User: The target is a RidA family protein from Actinomycetes.

Target sequence: MLVIDNPSTVAAPAGAYSHVARVDVGTGTLLFLSGQIALDDDGALVGPGDMAAQATRVFELIGAILAAHGATLADVVNIRTFLTDMAQLPQYGQVRRRVFTGPPPTSTTVEVSRLFRDGALLEVEVVAAVAAS

Starting minibinder: SKRKRFRVVESVTEPISEEEAKNSLRVREYEEDGRTFIKILYVSRDGSGKYWSLPLILELVED

Here is the predicted structure of the unmutated complex.
């Protein structure tokens, strides 16, 4: 069963998309999150020029979306990061180490020419998987 | 009782054409040799308009 959702705990999507697709299977729940960029609740960019601030905000948004579906960052199995400048990877990695304190998810990080908001340094999308109890 | 979790068996990210991206999500649960798996084909589009494939295979395990 597939459910498309925009949790009330975060601002509505900035465009024609949804924040999370939930897929329930016999063995558990899969959560596919749209990529997040560092926007505050009014749609303004957090931390212009500051990778650590932007990445921190992005994981706050991801955590809030996951929590609305009973999941945490510990349930993330795959993470995909899109950077506008790969030279900023060490600053992003510093935040990643703070956020993922257990075994880390599988990860891909690539550089892209731009993101859908000028000044966004990163976009992060995750897949989470919660086994049925 | 034992805790169950999913572990990643396979994770690949690669660019794909717009034509290949027509189907945005496919999920299949299956069993093989008494082991339970989920195969996922997820397609995403980045902020520059390029499409990326996310084939994942997860295995249900107990700790």
């Amino acid at each position: 069963m597939l459910v498309i959702d925009n949790p009330s705990t975060v601002a509505a999507p900035a465009g024609a998309y949804s924040h999370v697709a939930r897929v329930d299977v016999g063995t558990g729940t899969l959560l596919f999150l749209s990529g997040q960029i560092a926007l505050d609740d009014d749609g303004a960019l957090v931390g212009p020029g500051d990778m650590a601030a932007q990445a921190t905000r992005v994981f706050e948004l991801i955590g809030a979306i996951l929590a609305a579906h009973g999941a945490t960052l510990a349930d993330v199995v795959n993470i995909r990061t899109f950077l506008t400048d790969m030279a900023q990877l060490p600053q992003y990695g510093q935040v990643r180490r703070r956020v993922f304190t257990g075994p880390p998810p599988t990860s891909t990080t690539v550089e892209v020419s731009r993101l859908f908001r000028d000044g966004a340094l990163l976009e992060v999308e995750v897949v989470a998987a919660v086994a049925a109890s | 009782s034992k805790r169950k979790r999913f572990r990643v068996v396979e994770s690949v990210t690669e660019p794909i054409s717009e034509e290949e991206a027509k189907n945005s999500l496919r999920v299949r649960e299956y069993e093989e040799d008494g082991r339970t798996f989920i195969k996922i084909l997820y397609v995403s589009r980045d902020g520059s308009g390029k499409y990326w494939s996310l084939p994942l295979i997860l295995e249900l395990v107990e700790d």

Expert: All structures and binding changes here are computed predictions, not laboratory measurements.

User: What happens on swapping the binder's glycine 47 to aspartate and leucine 58 to histidine?

Expert: The starting design has no reliable placement on the target, so neither residue has known partners. The pair is expected to hurt. The variant is also unplaced, leaving no contacts to explain why.

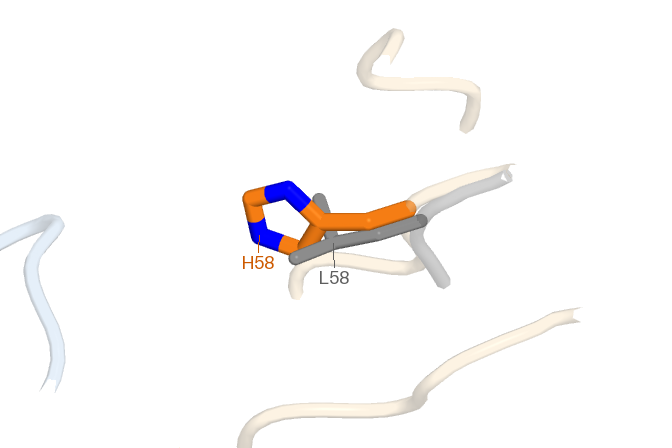
Leucine 58 to histidine, with the old binder overlaid on the new pose: old side chain gray, new orange, and no target residue (otherwise blue) near enough to draw. Each close-up shows one of several predicted models, with close polar atoms joined by dashes; only those that persist from model to model count as bonds in the text.

User: And isoleucine 40 to tryptophan?

Expert: Ile40, in the third strand, has no assignable contacts. This swap is expected to hurt, and the pose stays too uncertain to offer a reason.

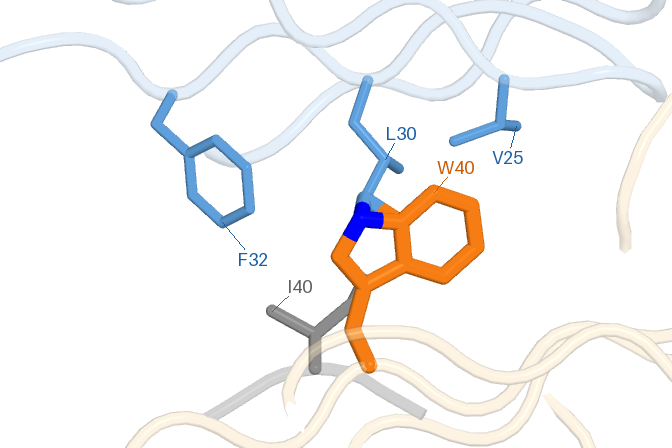
Isoleucine 40 to tryptophan, beside target Val25, Leu30 and Phe32.

User: Glutamate 29 to tryptophan, with leucine 60 to histidine?

Expert: These sit in the second and fourth strands, without established partners. Changing them is expected to hurt, and no dependable pose emerges.

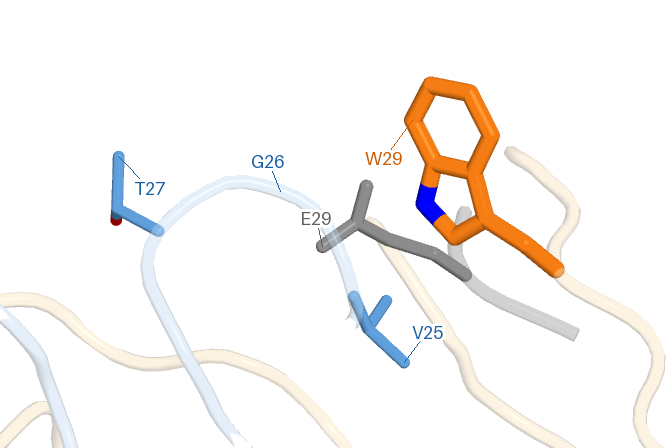
Glutamate 29 to tryptophan, near target Val25, Gly26 and Thr27.

User: Isoleucine 38 to leucine, with leucine 58 to tryptophan?

Expert: Contacts for these third- and fourth-strand residues are likewise unknown. The step is expected to hurt, with placement still unresolved, so the starting sequence remains the working design.

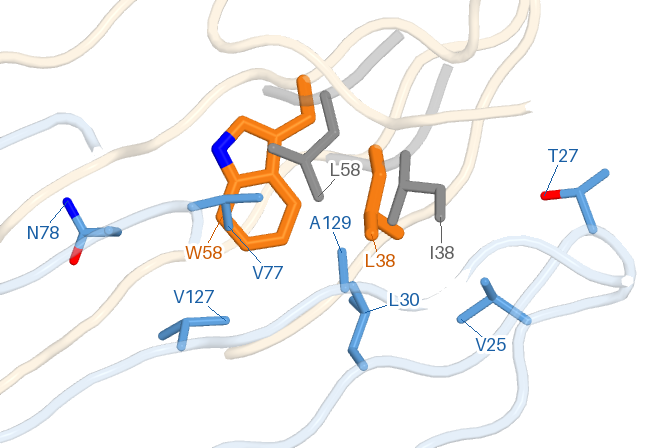
Isoleucine 38 to leucine and leucine 58 to tryptophan, near target Leu30, Val77 and Val127.

User: Glutamate 32 to lysine, with isoleucine 40 to valine?

Expert: Neither second-strand Glu32 nor Ile40 has defined partners. Together the swaps are expected to help, and both enter the working design. The binder now settles into place, with Val40 against target Phe32 and Lys32 making no lasting contact. A compact hydrophobic side chain may suit that aromatic ring, though neither swap can be credited alone.

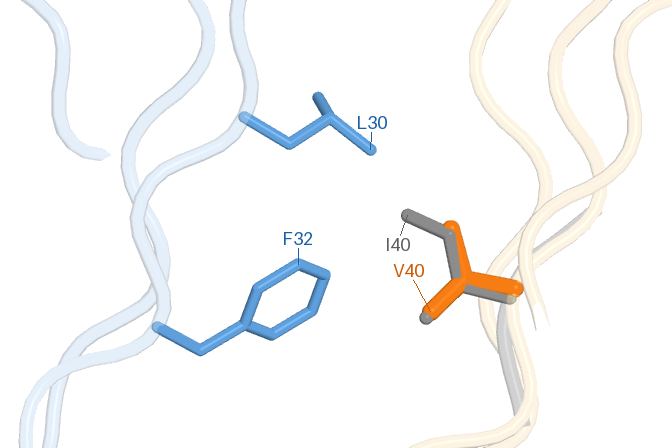
Isoleucine 40 to valine, beside target Leu30 and Phe32.

User: Glycine 47 to leucine, with leucine 54 to phenylalanine?

Expert: Gly47, in a loop, hydrogen-bonds through its backbone to target Glu123 and the backbone of target Phe116. Fourth-strand Leu54 rests on target Asn78. This step is expected to hurt badly, and the pose becomes unreliable. Either larger side chain might crowd the interface.

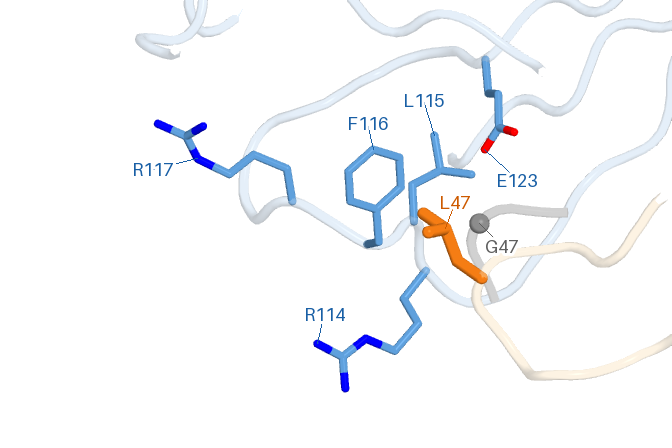
Glycine 47 to leucine, overlaid on the earlier pose near target Leu115, Phe116 and Glu123.

User: Tyrosine 42 to glutamine?

Expert: Third-strand Tyr42 lies against target Phe32, Glu125 and Val127. Replacing it is expected to hurt greatly. The binder loses its defined placement, suggesting that this working design depends on the ring's broad packing.

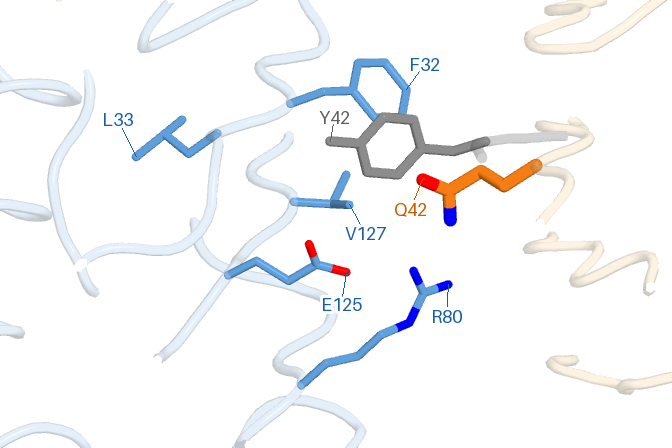
Tyrosine 42 to glutamine, among target Phe32, Arg80, Glu125 and Val127.

User: Tryptophan 52 to glutamate?

Expert: Trp52, in the fourth strand, covers target Phe82 and Val110. Glutamate is expected to hurt severely. No trustworthy pose remains, probably because a small charged group cannot replace a large ring on this hydrophobic patch.

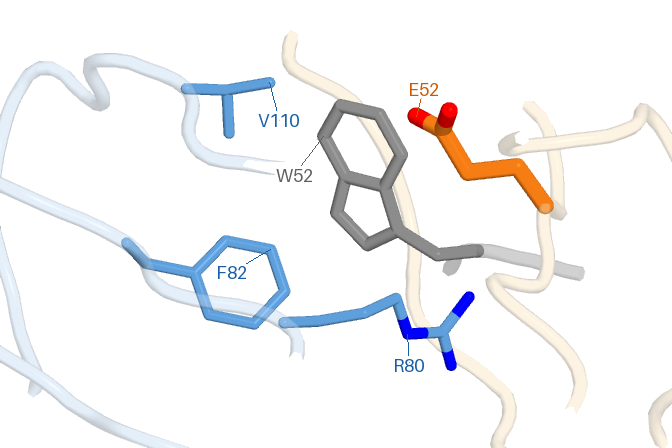
Tryptophan 52 to glutamate, overlaid on the earlier pose near target Arg80, Phe82 and Val110.

User: Threonine 13 to valine?

Expert: First-strand Thr13 sits against target Arg80 and Thr108. The swap is expected to hurt a great deal, and placement turns uncertain. Valine has nearly the same shape, so the hydroxyl may matter beside these polar neighbours.

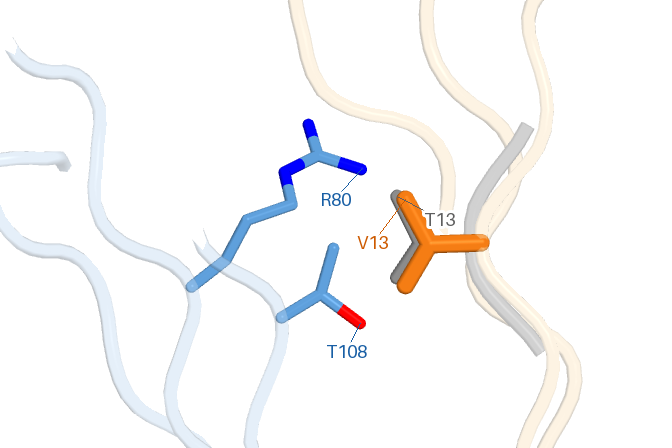
Threonine 13 to valine, beside target Arg80 and Thr108.

User: Serine 11 to histidine, with serine 48 to glutamine?

Expert: First-strand Ser11 hydrogen-bonds to target Asn78 and touches Thr106, while loop residue Ser48 grazes target Val112 and Arg114. The combination is expected to hurt. His11 keeps the packing but loses the hydrogen bond, which may outweigh Gln48's new bonds to target Ser113.

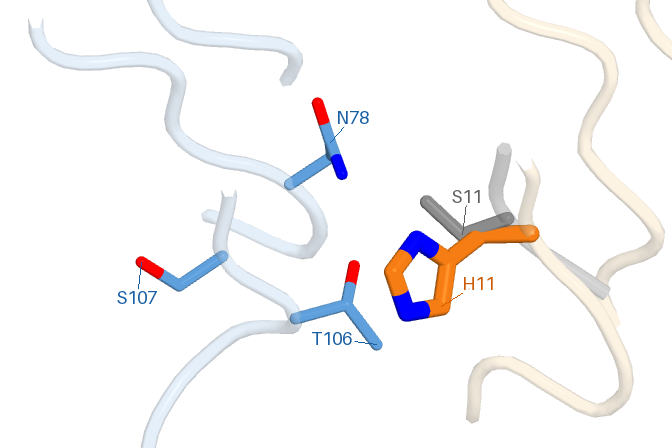
Serine 11 to histidine, near target Asn78, Thr106 and Ser107.

User: Proline 55 to isoleucine?

Expert: Pro55, in the fourth strand, has no persistent target contact. This swap is expected to help greatly and joins the working design. Ile55 has no steady partner either, and binder Ile38 and Tyr42 lose touch with target Leu30 and Glu125, respectively, so contacts don't explain the gain. Isoleucine restores the backbone NH that proline lacks, perhaps steadying the strand that carries Trp52 and Leu54.

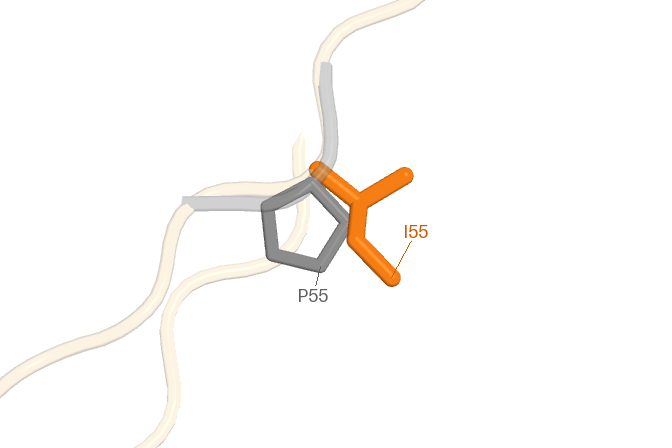
Proline 55 to isoleucine, with no target residue close enough to draw.

User: Serine 44 to threonine?

Expert: Third-strand Ser44 hydrogen-bonds to target Arg80 and Glu125. Threonine is expected to make little difference, so serine stays. Both bonds survive, presumably because the hydroxyl does, and added packing against target Glu125 brings no clear benefit.

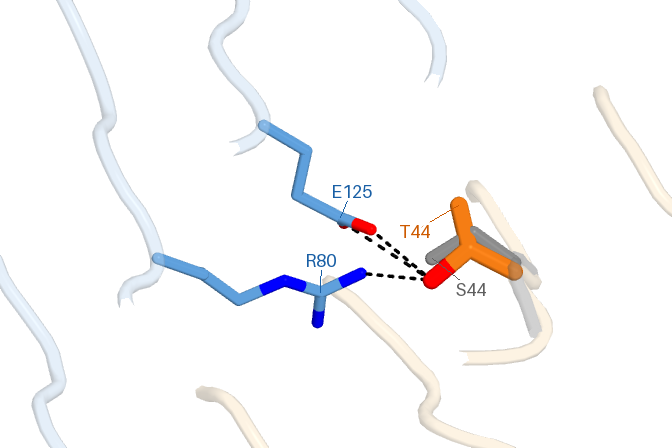
Serine 44 to threonine, beside target Arg80 and Glu125.

User: Leucine 25 to alanine, with glycine 47 to glutamate?

Expert: Second-strand Leu25 leans on target Phe32, and Gly47's backbone bonds to target Phe116 and Glu123. These swaps are expected to hurt substantially. Ala25 no longer reaches the target. Glu47 touches target Phe116 but loses both bonds and brings negative charge near target Glu123. Either swap could be responsible.

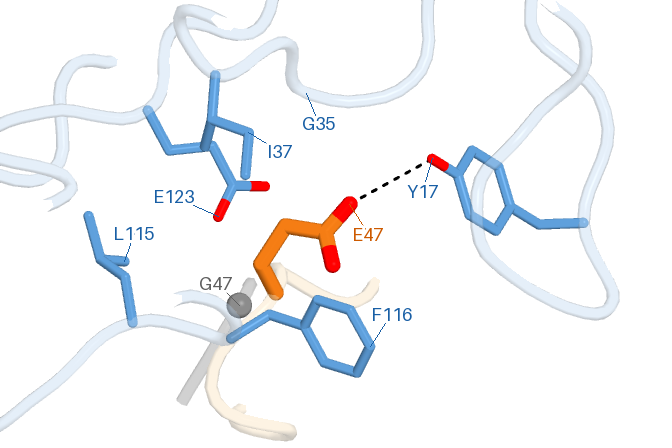
Glycine 47 to glutamate, near target Tyr17, Phe116 and Glu123.

User: Valine 27 to tyrosine, with tryptophan 52 to glutamine?

Expert: Second-strand Val27 nestles among target Val23, Leu30 and Phe32, while Trp52 covers target Phe82 and Val110. The step is expected to hurt. Tyr27 meets target Val23 and Val25 instead, and Gln52 only brushes target Arg80. Poorer hydrophobic coverage at either site is a likely cause.

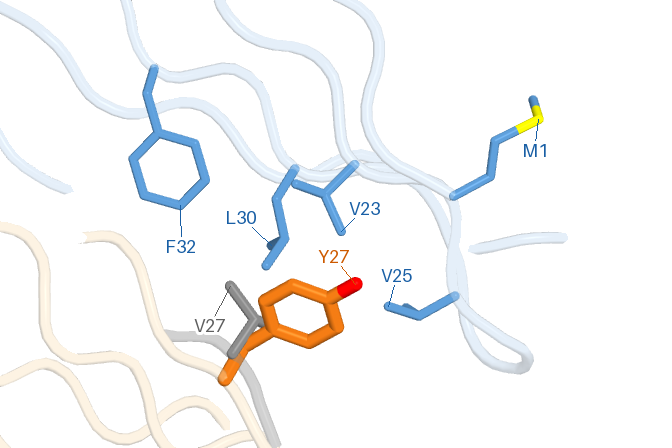
Valine 27 to tyrosine, among target Val23, Val25, Leu30 and Phe32.

User: Proline 15 to arginine, with serine 44 to threonine?

Expert: First-strand Pro15 has no stable target partner, and Ser44 bonds to target Arg80 and Glu125. The expected effect is roughly neutral, so neither swap is kept. Arg15 finds no partner and Thr44 preserves both bonds. Binder Thr13 gains a hydrogen bond to target Arg80, apparently to little effect.

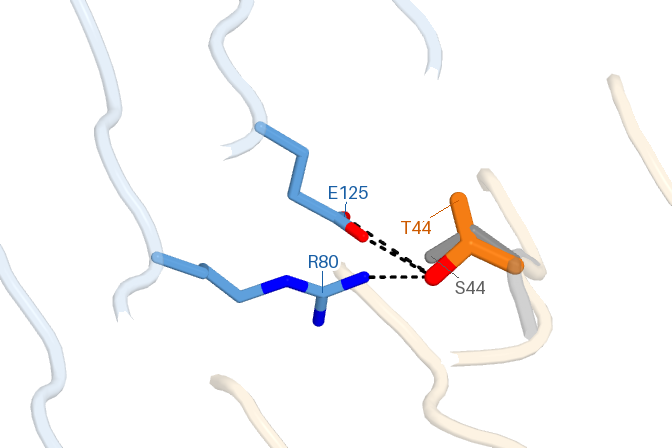
Serine 44 to threonine, with target Arg80 and Glu125.

User: Tyrosine 42 to glutamine, with serine 48 to asparagine?

Expert: Tyr42 now contacts target Phe32 and Val127, and Ser48 skims target Val112, Arg114 and Leu115. Expected binding is about unchanged, and the working design stands. Gln42 still touches target Phe32 and hydrogen-bonds to Arg80, while Asn48 bonds to target Ser113 and rests on Arg114. These contacts, or the presence of Ile55, may make the ring dispensable here.

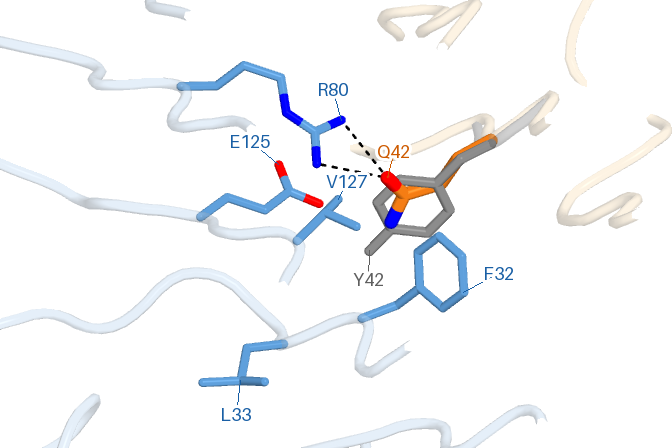
Tyrosine 42 to glutamine, near target Phe32, Arg80 and Val127.

User: Tyrosine 42 to glutamine, with arginine 45 to glutamine?

Expert: Tyr42 lies against target Phe32 and Val127, and third-strand Arg45 just reaches target Glu123. This pair is expected to help, and both swaps carry forward. Gln42 again touches target Phe32 and bonds to target Arg80, which gains packing from binder Leu54 but loses a bond to binder Ser53's backbone. Gln45 has no lasting contact. Since Gln42 makes the same contacts in the neutral step, replacing Arg45 may contribute, but that swap is never isolated.

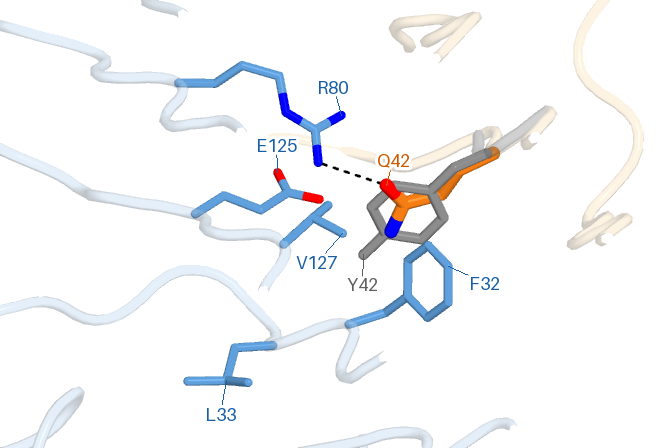
Tyrosine 42 to glutamine, with target Phe32, Arg80, Glu125 and Val127.

User: Which design comes out best, and what does this target want?

Expert: The best carries Lys32, Val40, Gln42, Gln45 and Ile55, and is predicted to bind far better than the start, with a confidently modelled interface.

Its sequence: SKRKRFRVVESVTEPISEEEAKNSLRVREYEKDGRTFIKVLQVSQDGSGKYWSLILILELVED

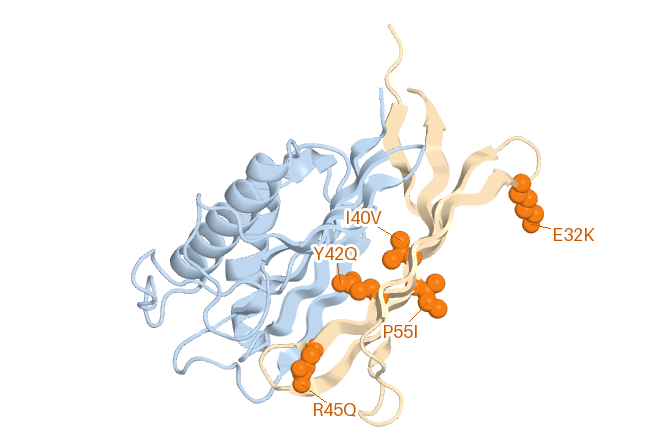
The final complex, target pale blue and binder pale orange, with side chains that differ from the start as orange spheres.

The predictions favor aliphatic side chains at binder positions 25, 27 and 40 around target Phe32, and a large aromatic at 52 over target Phe82 and Val110. Binder Phe6, Val8 and leucines 54, 56, 58 and 60 extend the packing.

Along the target's polar stretch of Asn78, Arg80, Thr108 and Glu125, they favor small hydroxyl-bearing residues at binder positions 11, 13 and 44. Glutamine fits at 42 in the designs carrying Ile55 and a second swap. They also favor glycine at 47, whose backbone meets target Phe116 and Glu123, and strand-forming isoleucine over proline at 55.

They disfavor polar replacements for Trp52 and valine at 13. On the weaker evidence of paired swaps, they also argue against bulk at 11 or 27, trimming Leu25, and large or acidic side chains at 47.